The binder covers a largely helical surface of the ribosomal processing cysteine protease Prp from Acidaminobacter, where nonpolar side chains lie among polar and charged ones. The starting design is an 89-residue minibinder that meets this surface with its first two helices and the loop between them. All structures and outcomes here are computed, and none has been tested by experiment.

Target sequence: MVKARVVWSGSVPILFEIEGHAGQADYGQDVVCAAVSVLGQTALVSLDEIAGIHNLDFTVEEGYLLCRLPMDLSKVQRETARILVESMVLGLRGVAESAPDFVKLFTEEVESDAY

Starting binder sequence: GISFEDVAEAFAEQFAKRAANIFKNGNLSEEDIEELRKILERALKRQLKHLAKKNGGDDDDEEEIEEAIEEALESMDEAFEEAKEAAKS

Co-folded model of the target and the binder:
């Protein structure tokens, strides 16, 4: 089971975490794991290369990806990051539709002034 | 800022690079790689269309989006063939 979690504060992406996409999956899960890996890594690299966010706090390991966005983004960075993360969510949603037994996508909202 | 064309092209390039890396390092059967390619194609099309709309794109930009998709797919196909050849050696 691949679990993707995306946390928002309003329209501002806070973090995303993808786990369970390791290569020792059952039959049929390897394709899903690979697809999710592409989507997550594309978003991570695009936040750096396209949104210009060079101080991301991230972890990339086999079967685990975490990207945490800094809190001091400029207005342009926040807007670009929003559409990049929304694009990742659309891709992940498409994979989950194709493989509902293997992928769960969770969206969370936190208070903007929550710790 | 960045025009929608620049964002879409940069995103497609990053997508193709990540796909190529996964194909090369994956332990997928040839059948699974073909299924993965189809899934990634659908995802890329949805993502590029979303990026174009959010950056002020309209109907006139649809051909440019399709062109970026085709280039990304060609790059993924090249990576796919390279990974298959590497697995044979």
């Amino acid at each position: 089971m691949v679990k993707a979690r995306v946390v928002w504060s309003g329209s501002v992406p806070i973090l995303f975490e993808i786990e369970g996409h390791a290569g020792q999956a059952d039959y049929g899960q390897d394709v899903v794991c690979a697809a999710v890996s592409v989507l997550g890594q594309t978003a991570l690299v695009s936040l750096d290369e396209i949104a210009g966010i060079h101080n991301l706090d991230f972890t990339v390991e086999e079967g685990y990806l975490l990207c945490r966005l800094p809190m001091d983004l400029s207005k342009v960075q926040r807007e670009t990051a929003r559409i990049l993360v929304e694009s990742m969510v659309l891709g992940l949603r498409g994979v989950a539709e194709s493989a509902p037994d293997f992928v769960k996508l969770f969206t969370e909202e936190v208070e903007s002034d929550a710790y | 800022g960045i025009s929608f064309e620049d964002v879409a092209e940069a995103f497609a390039e990053q997508f193709a690079k990540r796909a190529a890396n996964i194909f090369k390092n994956g332990n997928l059967s040839e059948e699974d790689i073909e299924e993965l390619r189809k899934i990634l194609e659908r995802a890329l099309k949805r993502q590029l269309k979303h990026l174009a709309k959010k950056n002020g794109g309209d109907d006139d930009d649809e051909e440019e989006i399709e062109e970026a998709i085709e280039e990304a797919l060609e790059s993924m196909d090249e990576a796919f063939e390279e990974a298959k050849e590497a697995a044979k050696s």

Mutations are always in the binder, and each variant is built from and compared with the best design so far.

## Variant 1: an acid becomes an amide

Problem: Asp32, in helix 2, touches target Val31 and lies near target Asp30. What does Asp32Gln do?

Solution: The variant ranks higher and is kept. Gln32 retains the Val31 contact and adds target Tyr27. Removing a negative charge beside Asp30 probably relieves repulsion.

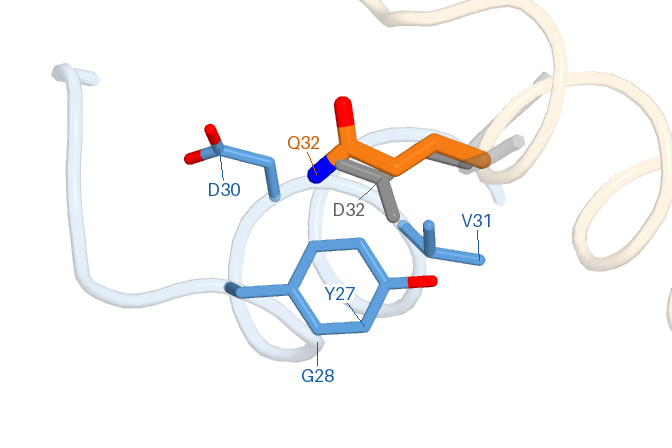
Asp32Gln near target Tyr27, Asp30 and Val31, with the old side chain gray, the new one orange and target residues blue. In every panel, a dashed line is a polar contact in that particular model; the text counts only contacts that most of the models share.

## Variant 2: positions 14 and 46

Problem: Gln14, in helix 1, touches target Val45 and hydrogen-bonds to Glu49, while helix 2's Arg46 grazes target Leu90 and Gly94. How do Gln14Ile and Arg46Glu fare?

Solution: They rank higher, and both carry forward. Ile14 rests against target Thr42, Val45, Ser46, Glu49 and Ile50, whereas Glu46 only brushes Leu90. Isoleucine's broader packing is a plausible cause, though neither mutation is tested alone.

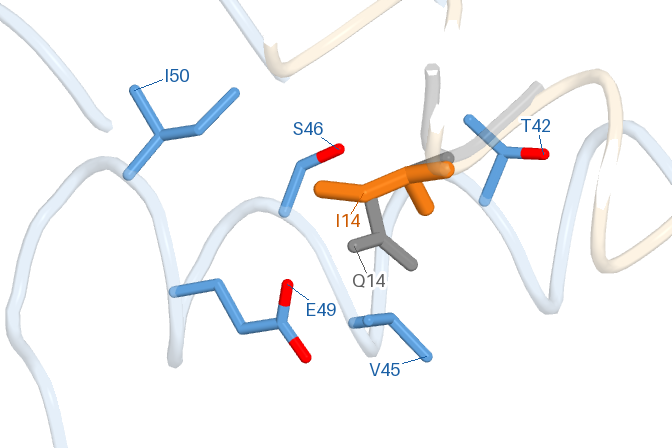
Gln14Ile among target Thr42, Val45, Ser46, Glu49 and Ile50.

## Variant 3: positions 18 and 50

Problem: Arg18, in helix 1, hydrogen-bonds to target Gln41 and touches Thr42. His50, in helix 2, hydrogen-bonds to target Glu86 and touches Ser87 and Leu90. What follows from Arg18Lys and His50Gln?

Solution: The pair ranks far lower and is dropped. The binder cannot be placed reliably, so no contacts explain the result.

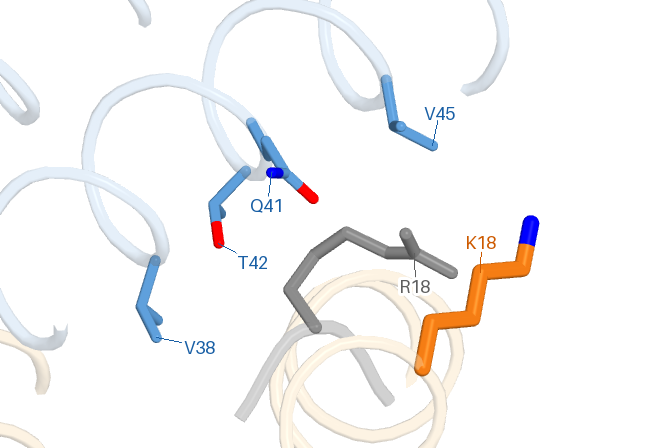
Arg18Lys, overlaid on the earlier pose, near target Gln41 and Thr42.

## Variant 4: positions 7, 14, 35 and 42

Problem: Val7 touches target Ile50, Ile14 covers the patch around target Val45, Glu35 meets target Val31, and Arg42 has no steady partner. Where do Val7Ala, Ile14Thr, Glu35Ala and Arg42Pro leave the design?

Solution: It ranks lower, so none is kept. Ala35 still meets Val31, but Ala7 scarcely reaches Ile50, and Thr14 retains only target Thr42 and Val45. Reduced packing may be responsible, and Pro42, though off the interface, could distort helix 2.

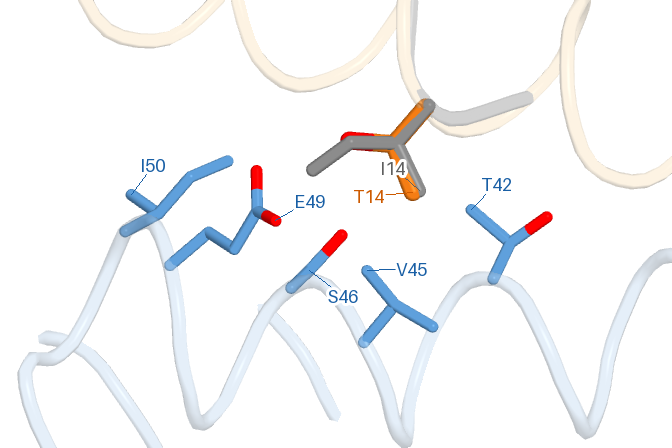
Ile14Thr beside target Thr42, Val45 and Ile50.

## Variant 5: four nonpolar positions

Problem: Phe11 contacts target Thr42, Ile50 and Leu84. Binder Ile22 and Leu36 lie against the stretch from target Val31 to Val38, which Ile39 skims. What happens with Phe11Trp, Ile22Glu, Leu36Ala and Ile39Gln?

Solution: The variant ranks far lower and is discarded. No dependable pose emerges, so crowding by tryptophan and loss of nonpolar cover remain guesses.

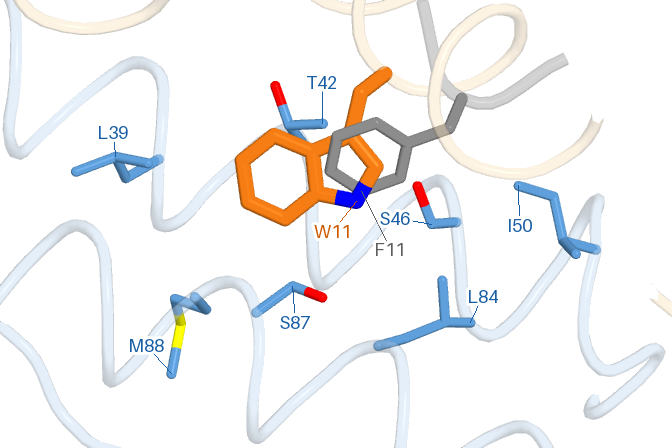
Phe11Trp near target Thr42, Ile50 and Leu84.

## Variant 6: two isoleucines

Problem: In helix 1, Ile14 covers the target's Val45 patch, and Ile22 touches target Ala34, Ser37 and Val38. How do Ile14Gln and Ile22Leu compare?

Solution: They rank far lower, and both isoleucines stay. The binder shifts, with Gln14 moving to target Gln41 and Thr42 and Leu22 hardly reaching Ala34. Phe11 loses target Leu84, and Phe15 loses target Val38. The isoleucines may together help seat the helix.

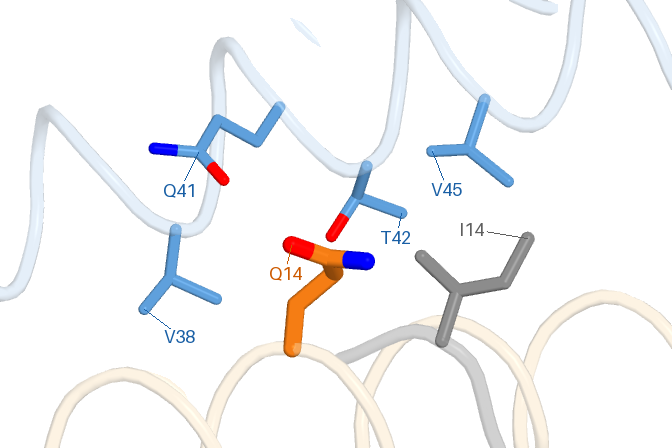
Ile14Gln near target Gln41 and Thr42, with the old binder overlaid on the new pose.

## Variant 7: positions 11, 19 and 39

Problem: Phe11 spans target Thr42, Ile50 and Leu84, Ala19 touches target Val38, and Ile39 makes only glancing contacts. What comes of Phe11Thr, Ala19Gln and Ile39Val?

Solution: This set ranks far lower and is left behind. The binder adopts a different pose, with Thr11 on target Val38, Gln19 hydrogen-bonded to target Ser87, and Val39 on target Thr42 and Val45. Losing a ring and adding a polar group probably undermine the original nonpolar fit.

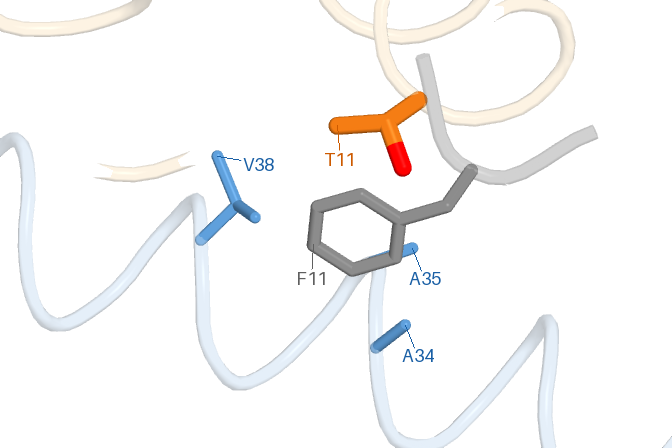
Phe11Thr near target Ala34, Ala35 and Val38, with the old binder overlaid on the new pose.

## Variant 8: positions 17, 19 and 50

Problem: Lys17, in helix 1, lacks a steady partner, Ala19 touches target Val38, and His50 hydrogen-bonds to target Glu86. What about Lys17Arg, Ala19Val and His50Phe?

Solution: Ranking higher, this becomes the best design so far. Arg17 forms a salt bridge with target Glu49, and Val19 stays on Val38. Phe50 gives up the hydrogen bond but covers target Ile83 as well as Glu86, Ser87 and Leu90. Both the charge pair and the larger nonpolar ring may contribute.

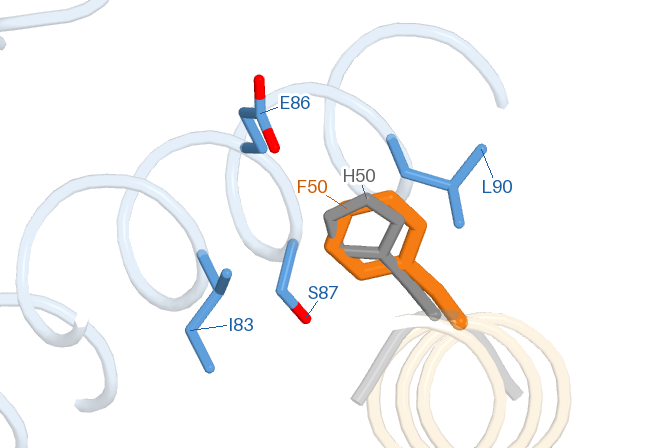
His50Phe against target Ile83, Glu86, Ser87 and Leu90.

## Variant 9: two charges in helix 2

Problem: Glu35 touches target Val31, and Lys54 touches target Ile83 near the similarly charged Arg82. What do Glu35Ala and Lys54Gln do?

Solution: The variant ranks about the same and is not adopted. Both packing contacts persist, and Gln54 hydrogen-bonds to Arg82. That bond may offer little over bonding to water.

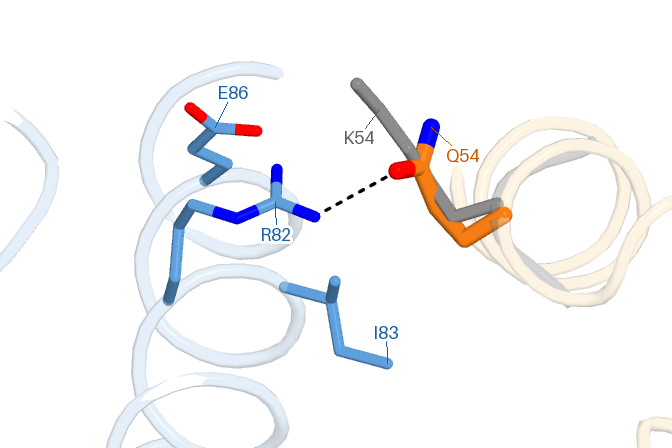
Lys54Gln beside target Arg82, Ile83 and Glu86.

## Variant 10: the loop and helix 2

Problem: Leu28 touches target Asp30, Leu40 meets target Ala35 and Val38, Glu46 rests on target Leu90, and Gln47 hydrogen-bonds to target Ser87. How do Leu28Lys, Leu40Phe, Glu46Gln and Gln47Arg fare?

Solution: They rank far lower and are dropped. Bulkier residues at 40 and 47 might not fit, but the pose is too uncertain to show this.

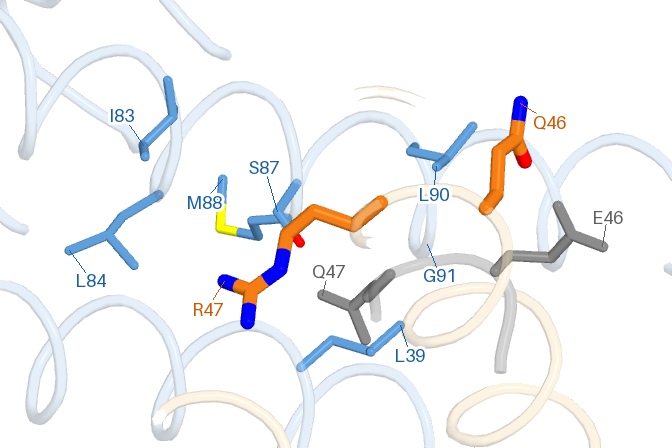
Gln47Arg and Glu46Gln, overlaid on the earlier pose, near target Ser87, Leu90 and Gly91.

## Variant 11: positions 14, 15, 35 and 46

Problem: Ile14 covers the target's Val45 patch, and Phe15 contacts target Val38, Leu39 and Thr42. Glu35 and Glu46 touch target Val31 and Leu90, respectively. What follows from Ile14Leu, Phe15Val, Glu35Asp and Glu46Lys?

Solution: The result ranks far lower and is set aside. Leu14 loses target Thr42 and Glu49, and Val15 keeps only Thr42. Asp35 gains a hydrogen bond to target Tyr27 and Lys46 a salt bridge to target Glu97, but these apparently cannot offset the lost packing.

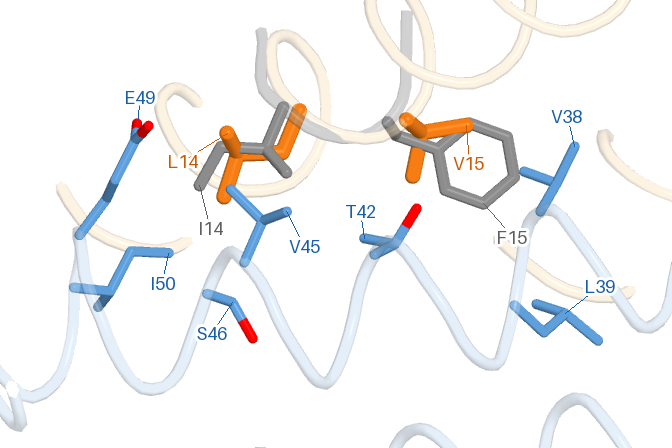
Ile14Leu and Phe15Val along target Val38, Leu39, Thr42 and Val45.

## Variant 12: positions 1, 51, 54 and 55

Problem: Late in helix 2, Leu51 touches target Ile83 and Ser87, and Lys54 sits near target Arg82. Binder Gly1 and Asn55 make no lasting contact. Where do Gly1Ser, Leu51Ile, Lys54Gln and Asn55Phe land?

Solution: They rank higher, and all are kept. Phe55 reaches Ile83, Gln54 hydrogen-bonds to Arg82, Ile51 makes lighter contact, and Ser1 stays free. Since Lys54Gln made little difference in variant 9, the new ring is a likely, though unisolated, contributor.

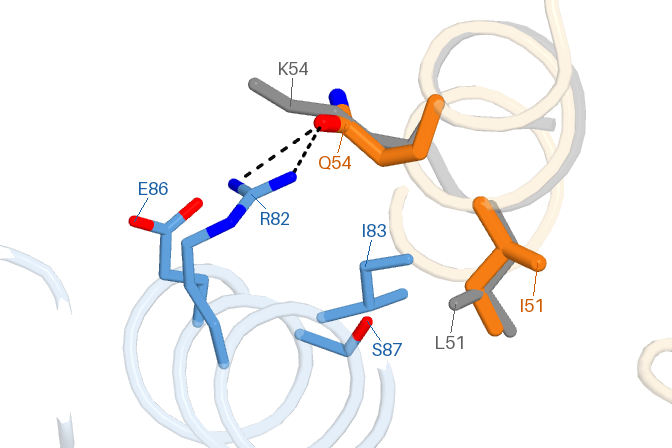
Lys54Gln and Leu51Ile near target Arg82, Ile83 and Ser87.

## Variant 13: positions 4, 22, 28 and 76

Problem: Ile22 touches target Ala34 and Val38, and the loop's Leu28 touches target Asp30. Binder Phe4 and Met76 lie off the interface. What happens with Phe4Trp, Ile22Val, Leu28Phe and Met76Leu?

Solution: The variant ranks higher and carries forward. Val22 keeps only Val38, while Phe28 covers Asp30 and Ala34, perhaps filling space that valine leaves. Trp4 and Leu76 make no steady target contact but could act through the binder's fold.

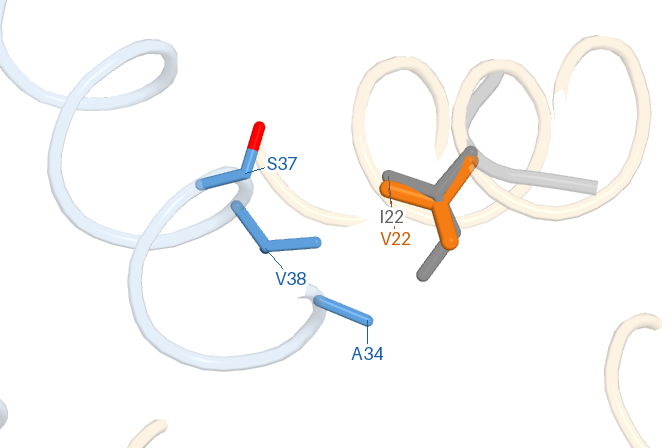
Ile22Val beside target Ala34, Ser37 and Val38.

## Variant 14: position 18

Problem: Arg18 lies against target Val38, Gln41 and Thr42, hydrogen-bonding to Gln41. What does Arg18Val do?

Solution: The ranking is essentially unchanged, and Arg18 stays. Val18 still touches Val38 and Gln41, suggesting that the hydrogen bond is dispensable.

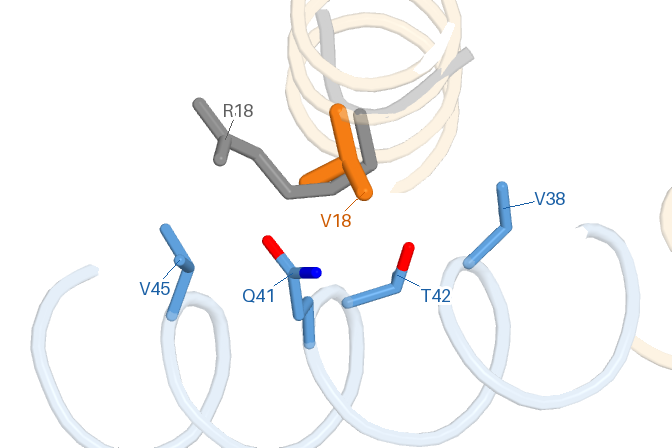
Arg18Val near target Val38, Gln41 and Thr42.

## Variant 15: position 35

Problem: Glu35 touches target Val31. How does Glu35Ala fare alone?

Solution: It ranks about level and is not kept. Alanine also reaches Val31, so the acid group seems to add little, and the other mutations probably explain variant 4.

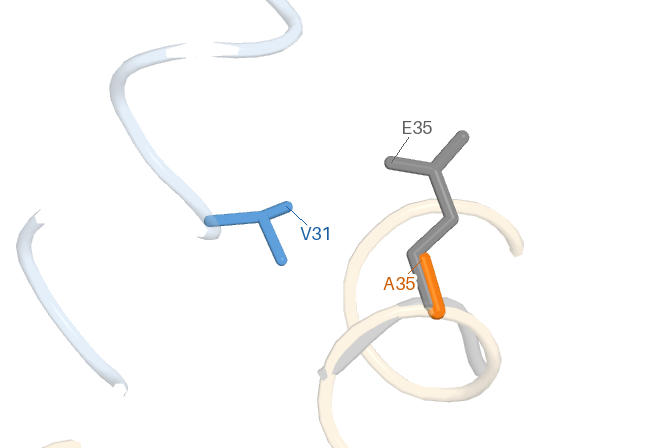
Glu35Ala beside target Val31.

## Variant 16: positions 10, 17, 50 and 54

Problem: Ala10 touches target Ile50, Arg17 pairs with target Glu49, Phe50 covers the helix around target Glu86, and Gln54 hydrogen-bonds to target Arg82. What comes of Ala10Val, Arg17Lys, Phe50Ser and Gln54Phe?

Solution: The combination ranks lower and is discarded. Val10 keeps its contact, but Lys17 loses the salt bridge, and Ser50 only grazes target Ser87 and Leu90. Phe54 touches target Glu79 and Ile83 without the hydrogen bond. Losing the contacts gained in variant 8 may explain the decline.

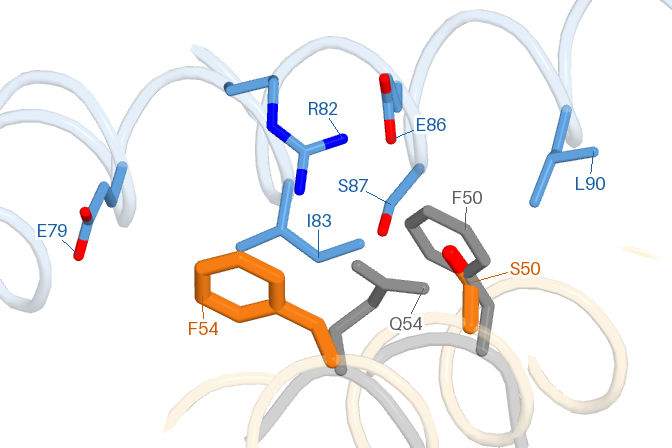
Phe50Ser and Gln54Phe near target Glu79, Arg82, Ile83 and Leu90.

## Variant 17: positions 7, 19 and 61

Problem: Val7 now just brushes target Ile50, Val19 touches target Val38, and helix 3's Asp61 is off the interface. What about Val7Ala, Val19Ala and Asp61Glu?

Solution: They rank much the same, so the best design so far stands. Both alanines preserve those contacts, and Glu61 gains none. Valine at 19 therefore seems an unlikely source of variant 8's gain.

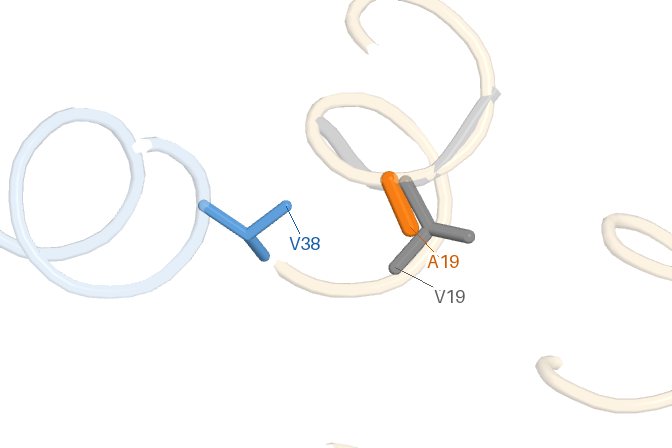
Val19Ala beside target Val38.

## Variant 18: along helix 2

Problem: Gln32 touches target Val31, Leu36 and Leu40 together cover target Val31, Ala34, Ala35 and Val38, and Gln47 hydrogen-bonds to target Ser87. How do Gln32Ile, Leu36Tyr, Leu40Trp and Gln47Ile compare?

Solution: They rank far lower, and none is retained. Ile32 moves to target Tyr27, Tyr36 loses Ala35, and Trp40 reaches Ala34, while binder Val22 and Phe28 lose Val38 and Ala34, respectively. The larger rings may crowd out their neighbors, and Ile47's side chain cannot hydrogen-bond to Ser87.

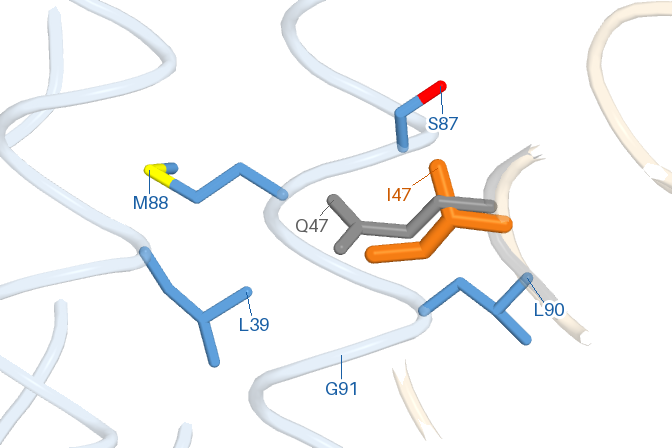
Gln47Ile near target Ser87, Leu90 and Gly91.

## What the target wants

Variant 13 is the best overall, ranking far higher than the start, with a confidently predicted interface.

Final binder sequence: SISWEDVAEAFAEIFARRVANVFKNGNFSEEQIEELRKILERALKEQLKFIAKQFGGDDDDEEEIEEAIEEALESLDEAFEEAKEAAKS

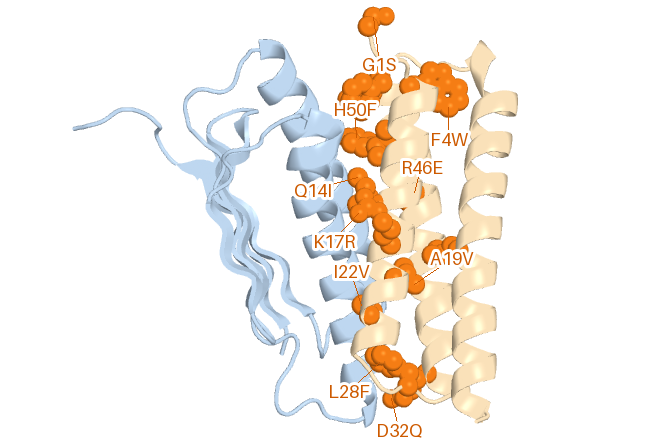
The final complex, with the target pale blue, the binder pale orange and side chains that differ from the start as orange spheres.

The predictions favor a nonpolar face on helix 1, with Phe11, Ile14 and Phe15 covering the target from Val38 to Ile50, and Arg17 pairing with target Glu49. Around target Ala34, Ala35 and Val38, they favor moderate aliphatic side chains at binder positions 22, 36 and 40, with Phe28 reaching in from the loop. Along the target helix from Thr80 to Leu90, they favor rings at binder positions 50 and 55 and a hydrogen-bonding glutamine at 47. Binder position 18 tolerates valine, and 7, 19 and 35 tolerate alanine.

Most of these preferences are inferred from grouped mutations. Within that limit, the predictions argue against shrinking the central nonpolar residues or making them polar, putting large rings at 36 and 40, and trading broad packing for scattered polar bonds.